A tryptophan on a β-strand is the landmark of this site, with the target's N-terminal residues to one side and an alanine-rich helix to the other. The target is a (2Fe-2S)-binding protein from Planctomycetota, and the binder is a nanobody. All structures and binding outcomes here were computed, and none came from experiment.

Target sequence: MTTLVEVRFLPVDRRAWLTPGSTLLEAGAAAGVEIVTGCTRGMCGTDPVRVREGHEGLRGPAEHERGTLDRMGLGPEWRLACSARVERGPVVVEVGAF

Starting nanobody: DVQLVESGGGLVQPGGSLRLSCAASGRISSNNYLGWFRQAPGKAREFVVAIYRGGVPYDAVSLEGRFTISRDNAKNTVYLQINSLRPEDTAVYYCASLRATPTPGGPVLVDDAYWGQGTLVTVSS

The two are predicted to dock like this:
Amino acid sequence: MTTLVEVRFLPVDRRAWLTPGSTLLEAGAAAGVEIVTGCTRGMCGTDPVRVREGHEGLRGPAEHERGTLDRMGLGPEWRLACSARVERGPVVVEVGAF
Amino acid sequence: DVQLVESGGGLVQPGGSLRLSCAASGRISSNNYLGWFRQAPGKAREFVVAIYRGGVPYDAVSLEGRFTISRDNAKNTVYLQINSLRPEDTAVYYCASLRATPTPGGPVLVDDAYWGQGTLVTVSS
């Protein structure tokens, strides 16, 4: 039996239940929440979301993601949706704040 | 159009067991999961467990194996066996249709906007 993690997307207030290790981008797509990406290099380096709650349940960020966020001038509450994998929940994220 | 009808709720003593049923009717997509949510008084509705046609169940971490879901695909019915009932299991239990999107990390489930009316489970001496 696999335990699911809840992710809530704001402001649209959509919820998804996902297996540990899935990305916020994957959860958003499943829930019909569009997360704008500007990545043309095959990496989702421009899909920031603001984590409102549950940041400690997200894996990382790894050095590549941290570097990208720093380049964008984004503080510690920000993650890149394509790289942020969810291990524990609940996690609440705000889309479109950037 | 999908209709979901729950049954089997009632009053039980702590440590007891109940079996809830949810009969689904209408057209259900091939990616359909059926699952259970519950809402305790004064709390938000929470995910309990879901199952795909003959697949591996998915549950909430707080259940610790006390909840067992099964599905009869021929009858379009899911069953929720609740064992070792505790007062904190008191809630209205809802059946829901969920859809899933496969991802490399596993399925991501979202509600499919179809919910039953709920069946009340009360755990009290």

Numbering runs sequentially along each chain, without an antibody scheme. At the start, the binder's framework residues Phe37 and Phe47 lay against the target's Trp17, CDR2 ran along the target's N-terminus, and CDR3 spanned strand and helix. Each round changed the best design so far, called the parent.

## Round 1: position 59

D59S changed a CDR2 aspartate that touched the target's Met1, hydrogen-bonded to Thr3, and paired backbone to backbone with Thr2 and Leu4. Against the parent, it likely tied on binding and was not kept. Serine lost only the Thr3 bond, which suggests that bond contributed little.

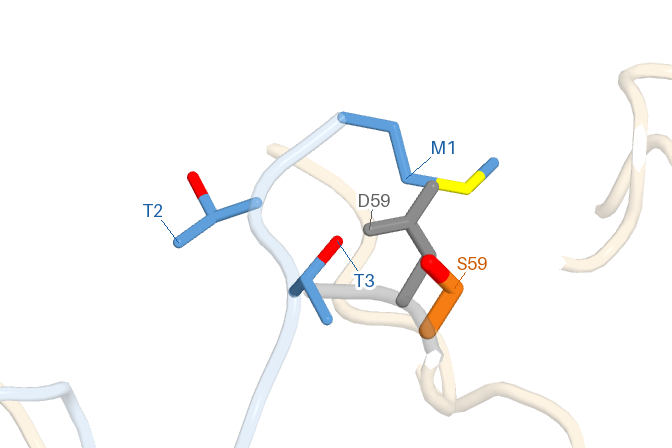
D59S beside target Met1, Thr2 and Thr3, with the old side chain gray, the new one orange and target residues blue. The close-ups each come from a single predicted structure, whose polar contacts are dashed; only those that persist from model to model count as bonds in the text.

## Round 2: position 58

Y58I replaced a CDR2 tyrosine resting on the target's Thr2 and Leu4. Predicted affinity was reduced. Isoleucine reached only Leu4, and the binder's Pro57 and Asp59 lost their hydrogen bonds to Thr2 and Thr3, respectively. The broad ring may have helped hold the target's N-terminus in place.

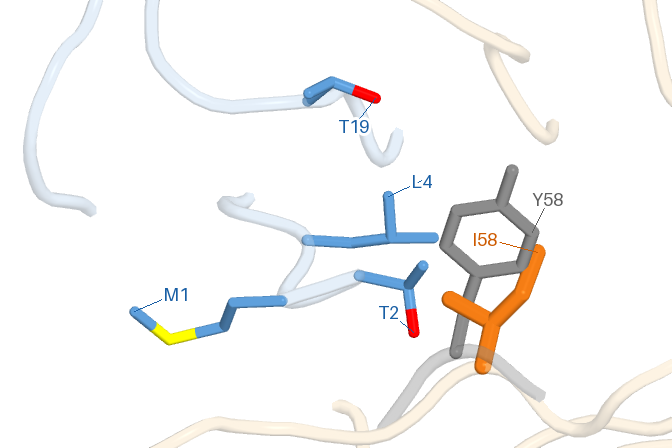
Y58I with target Met1, Thr2, Leu4 and Thr19.

## Round 3: position 109

L109G removed a CDR3 side chain that touched the target's Leu4, at a position whose backbone paired with Trp17. The binder was predicted to bind far worse, and no reliable complex emerged. Glycine probably left a hydrophobic gap and loosened the paired backbone.

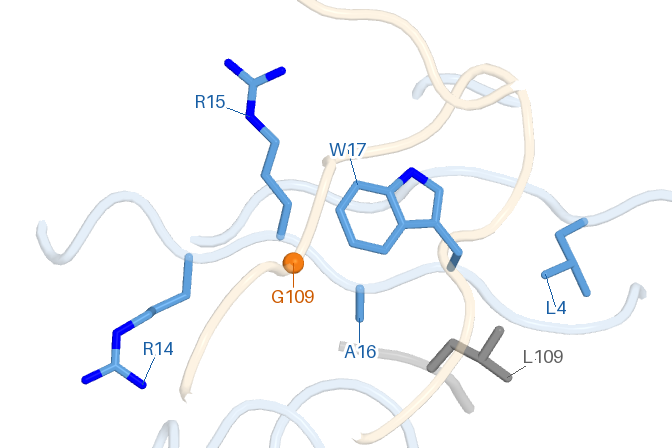
L109G laid onto the parent's pose, near target Leu4 and Trp17.

## Round 4: positions 99, 103 and 109

R99K, T103S and L109R came together in CDR3. Arg99 had grazed the target's Ala30, Thr103 had touched Glu26, and Leu109 had met Leu4 and Trp17. The trio likely lost heavily on binding, with no dependable pose. A charge beside Leu4 is a plausible cause, though no change was isolated here.

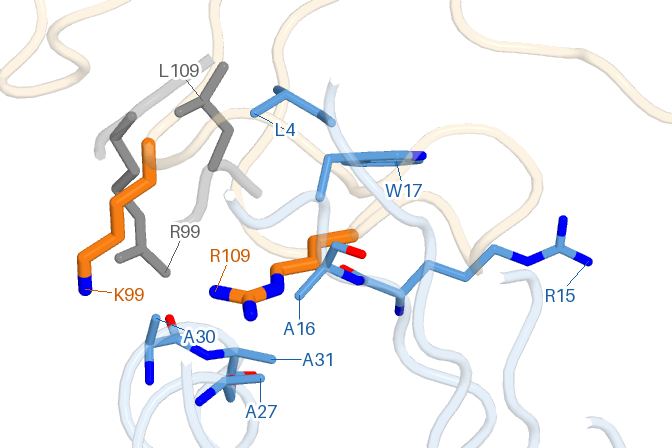
L109R and R99K laid onto the parent's pose, near target Leu4, Trp17 and Ala30.

## Round 5: position 109

L109M put methionine in place of the leucine that met the target's Leu4 and Trp17. Computed affinity fell. Methionine kept the same contacts, so they do not explain the loss. Leucine's branched, less flexible shape may simply fit better.

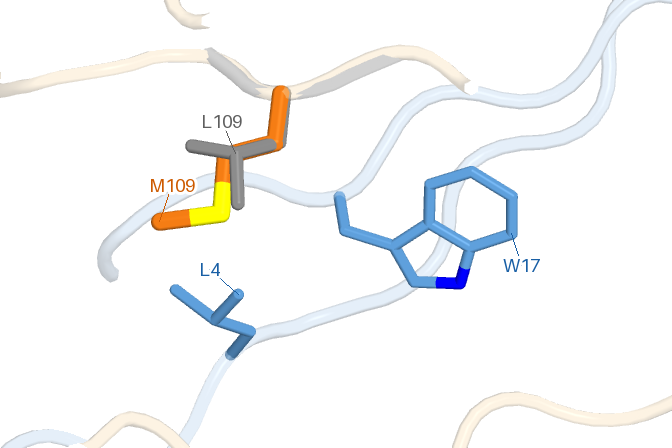
L109M with target Leu4 and Trp17.

## Round 6: position 106

G106E added an acidic side chain where a CDR3 glycine had skimmed the target's Thr19 and Ser22. Binding was expected to be much weaker, and the complex could not be placed with confidence. The loop may need glycine's small size or unusual backbone angles here.

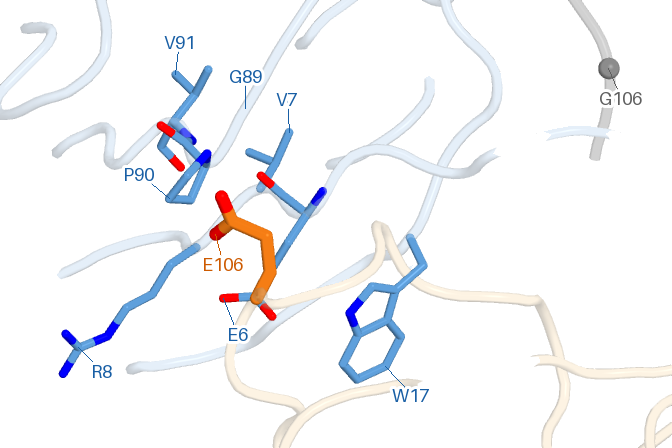
G106E laid onto the parent's pose, with target residues including Glu6, Arg8 and Trp17.

## Round 7: position 108

V108M lengthened a CDR3 residue nestled among the target's Leu18, Ala27 and Ala30. It likely lost to the parent by a wide margin, and its pose was uncertain. This hollow between strand and helix may suit a compact, β-branched residue better than a long one.

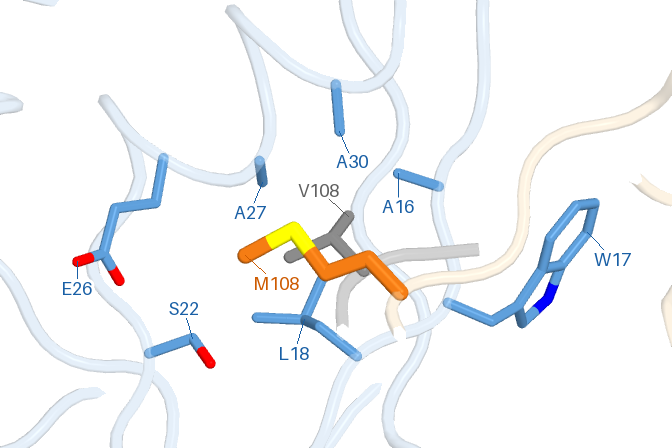
V108M with target Leu18, Ala27 and Ala30.

## Round 8: position 105

G105H replaced a CDR3 glycine whose backbone hydrogen-bonded to the target's Thr19. Predicted affinity improved, and this design became the parent. Histidine gave up that bond but lay against Gly21 and hydrogen-bonded to Arg85. Its polar ring apparently reached loop surface that glycine left unused.

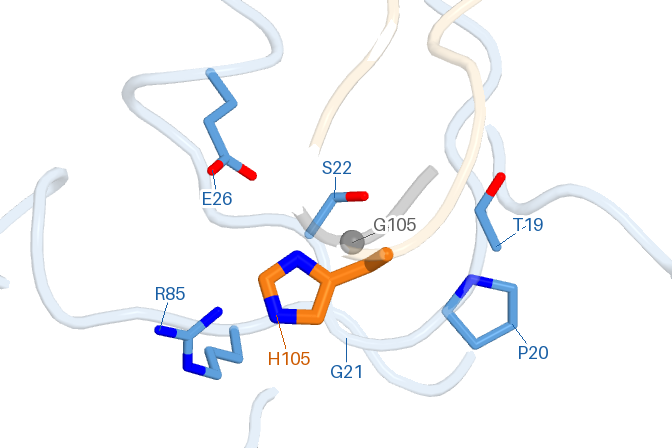
G105H with target Thr19, Gly21 and Arg85.

## Round 9: positions 58, 59 and 106

Y58F, D59L and G106R were combined. Tyr58 and Asp59 had lined the target's Met1 through Leu4, while Gly106 had brushed Thr19. The variant was predicted to bind far worse and had no trustworthy pose. Arginine at 106 could have disrupted the loop, but the CDR2 changes may share the blame.

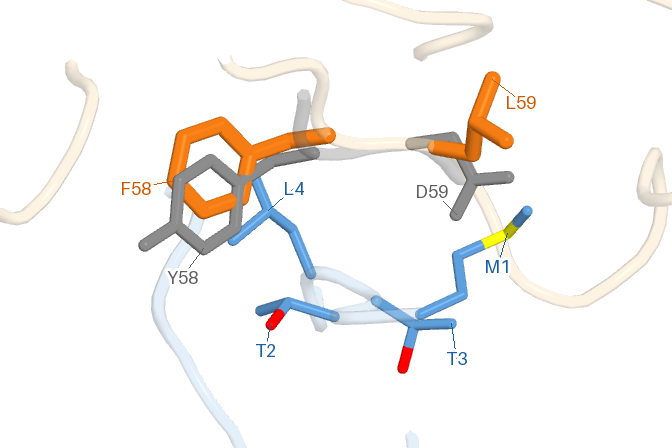
D59L and Y58F with target Met1 through Leu4.

## Round 10: position 108

V108Y swapped in an aromatic ring for the valine, which now touched the target's Leu18 and Ala30. It likely lost badly on binding, again without a convincing complex. Tyrosine was probably too bulky for the hollow.

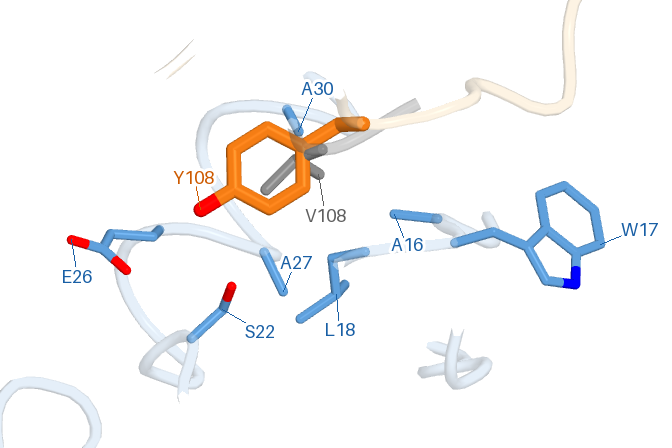
V108Y with target Leu18, Ala27 and Ala30.

## Round 11: positions 98, 108 and 109

L98V, V108I and L109P all fell in CDR3. Leu98 had grazed the target's Trp17, Val108 had touched Leu18 and Ala30, and Leu109 had met Leu4 and paired with Trp17. Modelled affinity dropped sharply, and no reliable pose remained. Proline lacks the amide hydrogen used in strand pairing, making L109P the leading suspect, although it was not tested alone.

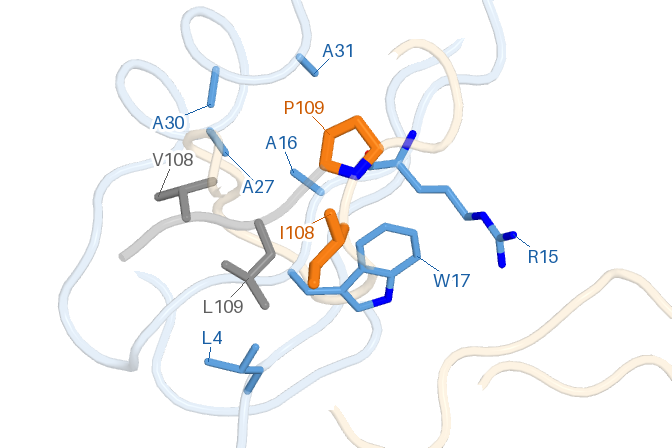
V108I and L109P laid onto the parent's pose, near target Leu4, Trp17 and Ala30.

## Round 12: position 57

P57V replaced a CDR2 proline leaning on the target's Met1. The binder was expected to bind about equally well, so the parent stayed. Valine also touched Met1, suggesting that this contact did not require the proline ring.

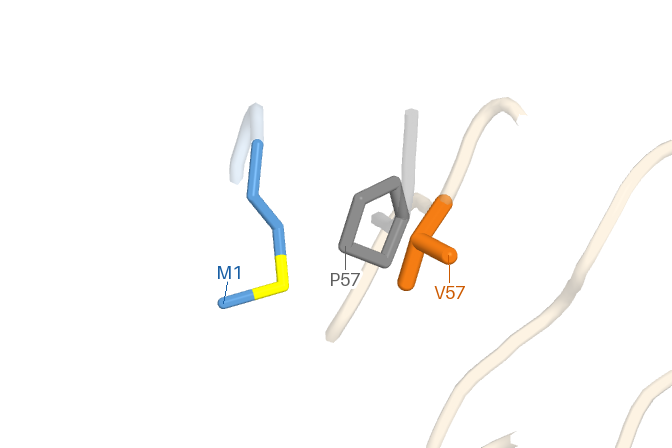
P57V with target Met1.

## Round 13: position 99

R99K alone changed the arginine that grazed the target's Ala30. It likely tied on binding and was not kept. Lysine preserved the charge and the glancing contact, making it an unlikely sole cause of the loss in round 4.

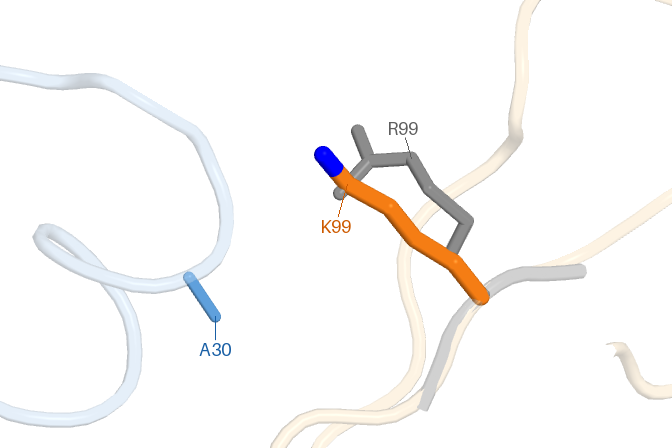
R99K with target Ala30.

## Round 14: positions 57, 110 and 111

P57T, V110R and D111G came together. Pro57 had touched the target's Met1, Val110 had sat against Ala16, Ala30 and Ala31, and Asp111 had brushed Trp17. Predicted affinity was reduced.

Thr57 and Gly111 gained backbone pairing with Thr2 and Arg15, respectively, and Arg110 hydrogen-bonded to the Ala30 backbone. However, position 110 lost Ala16, and the binder's Pro107 lost its pairing with Thr19. The new bonds perhaps failed to repay a poorer fit on the alanine patch, though the changes cannot be separated.

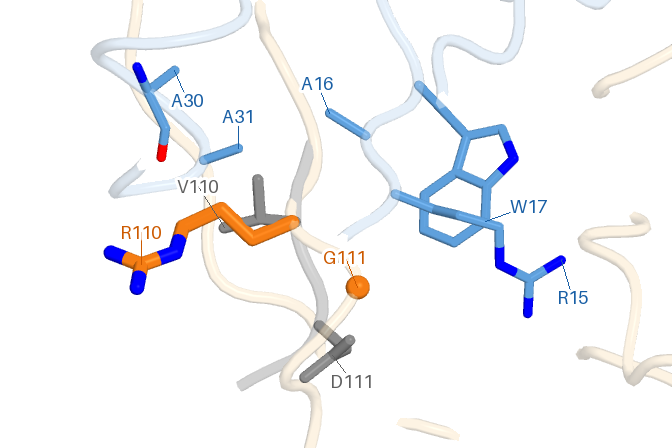
V110R and D111G with target Arg15, Ala16, Trp17, Ala30 and Ala31.

## Round 15: position 57

P57A trimmed the proline beside the target's Met1. The binder was predicted to bind better, and this became the parent. Alanine still touched Met1, and the binder's Leu98 now settled against Trp17. A smaller residue may have let the interface seat more closely, but the local contacts do not explain the gain.

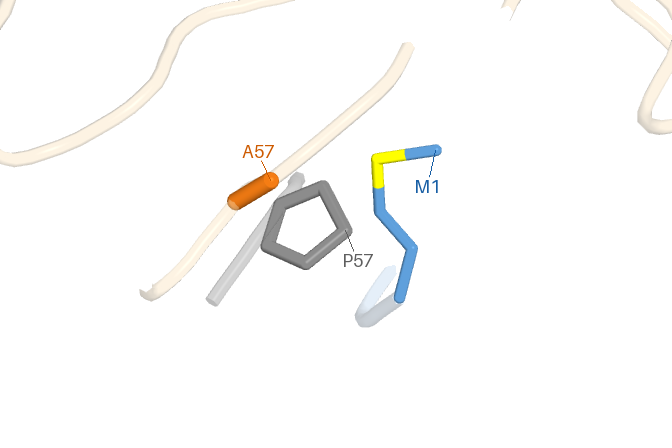
P57A with target Met1.

## Round 16: positions 58, 59 and 106

Y58F, D59E and G106A altered the CDR2 pair along the target's Met1 through Leu4 and the glycine skimming Thr19. Together they likely lost heavily on binding.

Phe58 and Glu59 kept most of their contacts, though the hydrogen bond to Thr3 gave way to simple packing. Ala106 pressed on Thr19, the binder's Pro107 lost its hydrogen bonds to that residue, and His105 left Gly21 and bonded to Glu26. Even a methyl group at 106 may displace the loop, although it was not isolated.

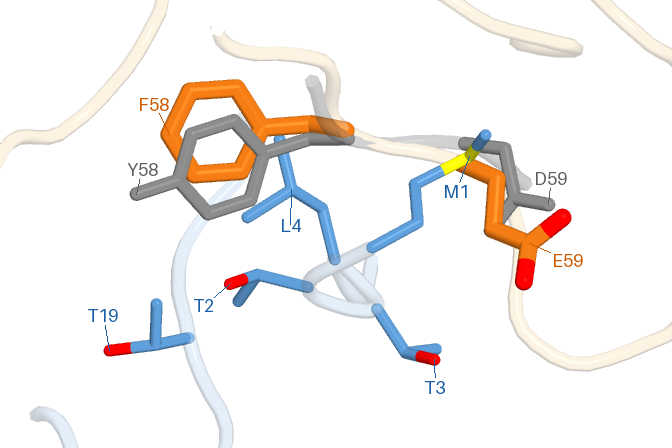
D59E and Y58F with target Met1 through Leu4 and Thr19.

## Round 17: positions 29, 107 and 108

S29P, P107V and V108I were combined. Ser29 in CDR1 had no lasting target contact, Pro107 had hydrogen-bonded through its backbone to the target's Thr19, and Val108 had touched Leu18 and Ala30. Computed affinity improved, and all three were carried forward.

Pro29 stayed off the target, Val107 kept the Thr19 bonds, and Ile108 additionally reached Glu26 and Ala27. Elsewhere in the binder, Tyr58 met Thr19, His105 hydrogen-bonded to Thr19 and the Gly21 backbone, and Thr103 left Glu26. Isoleucine plausibly filled the hollow better while retaining β-branching, but the credit belongs to the set.

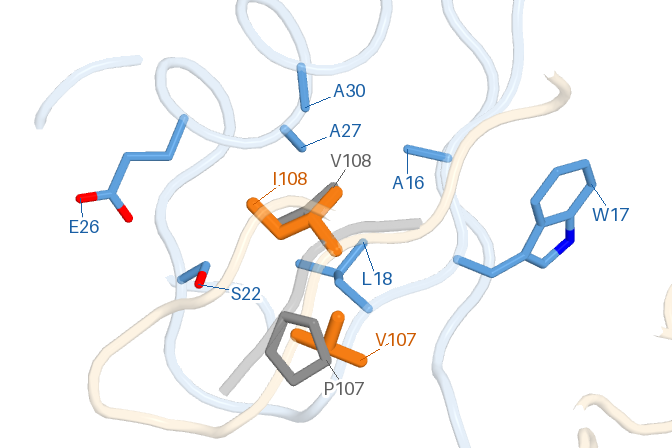
V108I and P107V with target Leu18, Glu26, Ala27 and Ala30.

## Round 18: position 101

T101P changed a CDR3 threonine in slight contact with the target's Ala30. The binder was expected to bind worse. Proline sat more firmly on Ala30, but the binder's Arg99 lost its hydrogen bond to that residue's backbone, and His105 lost its bonds to Thr19 and Gly21. The rigid ring probably reshaped the loop.

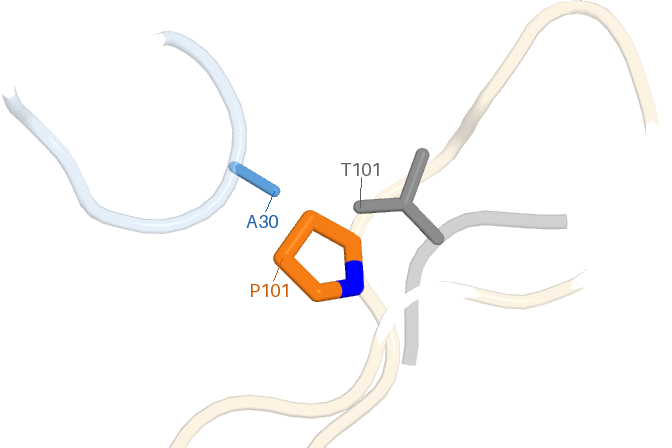
T101P with target Ala30.

## What this target wants

The best design came from round 17 and carried S29P, P57A, G105H, P107V and V108I. It had a confidently modelled interface and was predicted to bind far better than the start.

Final nanobody: DVQLVESGGGLVQPGGSLRLSCAASGRIPSNNYLGWFRQAPGKAREFVVAIYRGGVAYDAVSLEGRFTISRDNAKNTVYLQINSLRPEDTAVYYCASLRATPTPHGVILVDDAYWGQGTLVTVSS

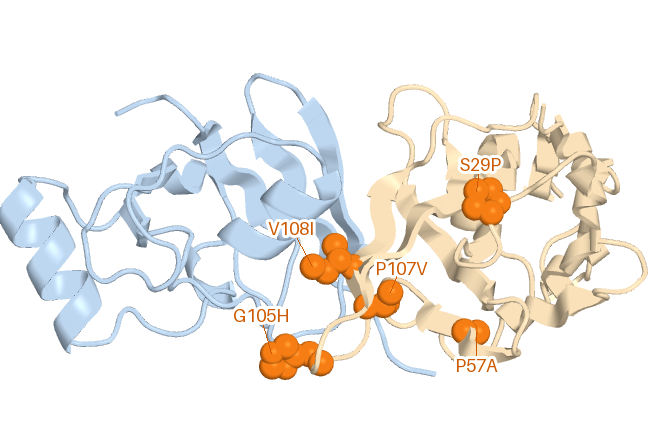
The final complex, with the target pale blue, the binder pale orange and side chains that differ from the start as orange spheres.

The predictions favor backbone pairing supported by closely fitted hydrophobic side chains. Binder positions 59, 107 and 109 paired with the target's N-terminus, Thr19 and Trp17, respectively, while Phe37 and Phe47 covered Trp17. Around that core, the preferred binder residues were small alanine at 57, aromatic tyrosine at 58, polar histidine at 105, glycine at 106, β-branched isoleucine or valine at 108, and leucine at 109. Valine at 110 appeared to suit the alanine patch, while serine at 59 and lysine at 99 were tolerated.

The predictions argue against any side chain at 106, long or aromatic residues at 108, replacing Leu109, and proline at 101. Added contacts did not reliably improve predicted binding, and variants that lost CDR3's hydrogen bonds to Thr19 without gaining a new hold on that target loop tended to fare worse.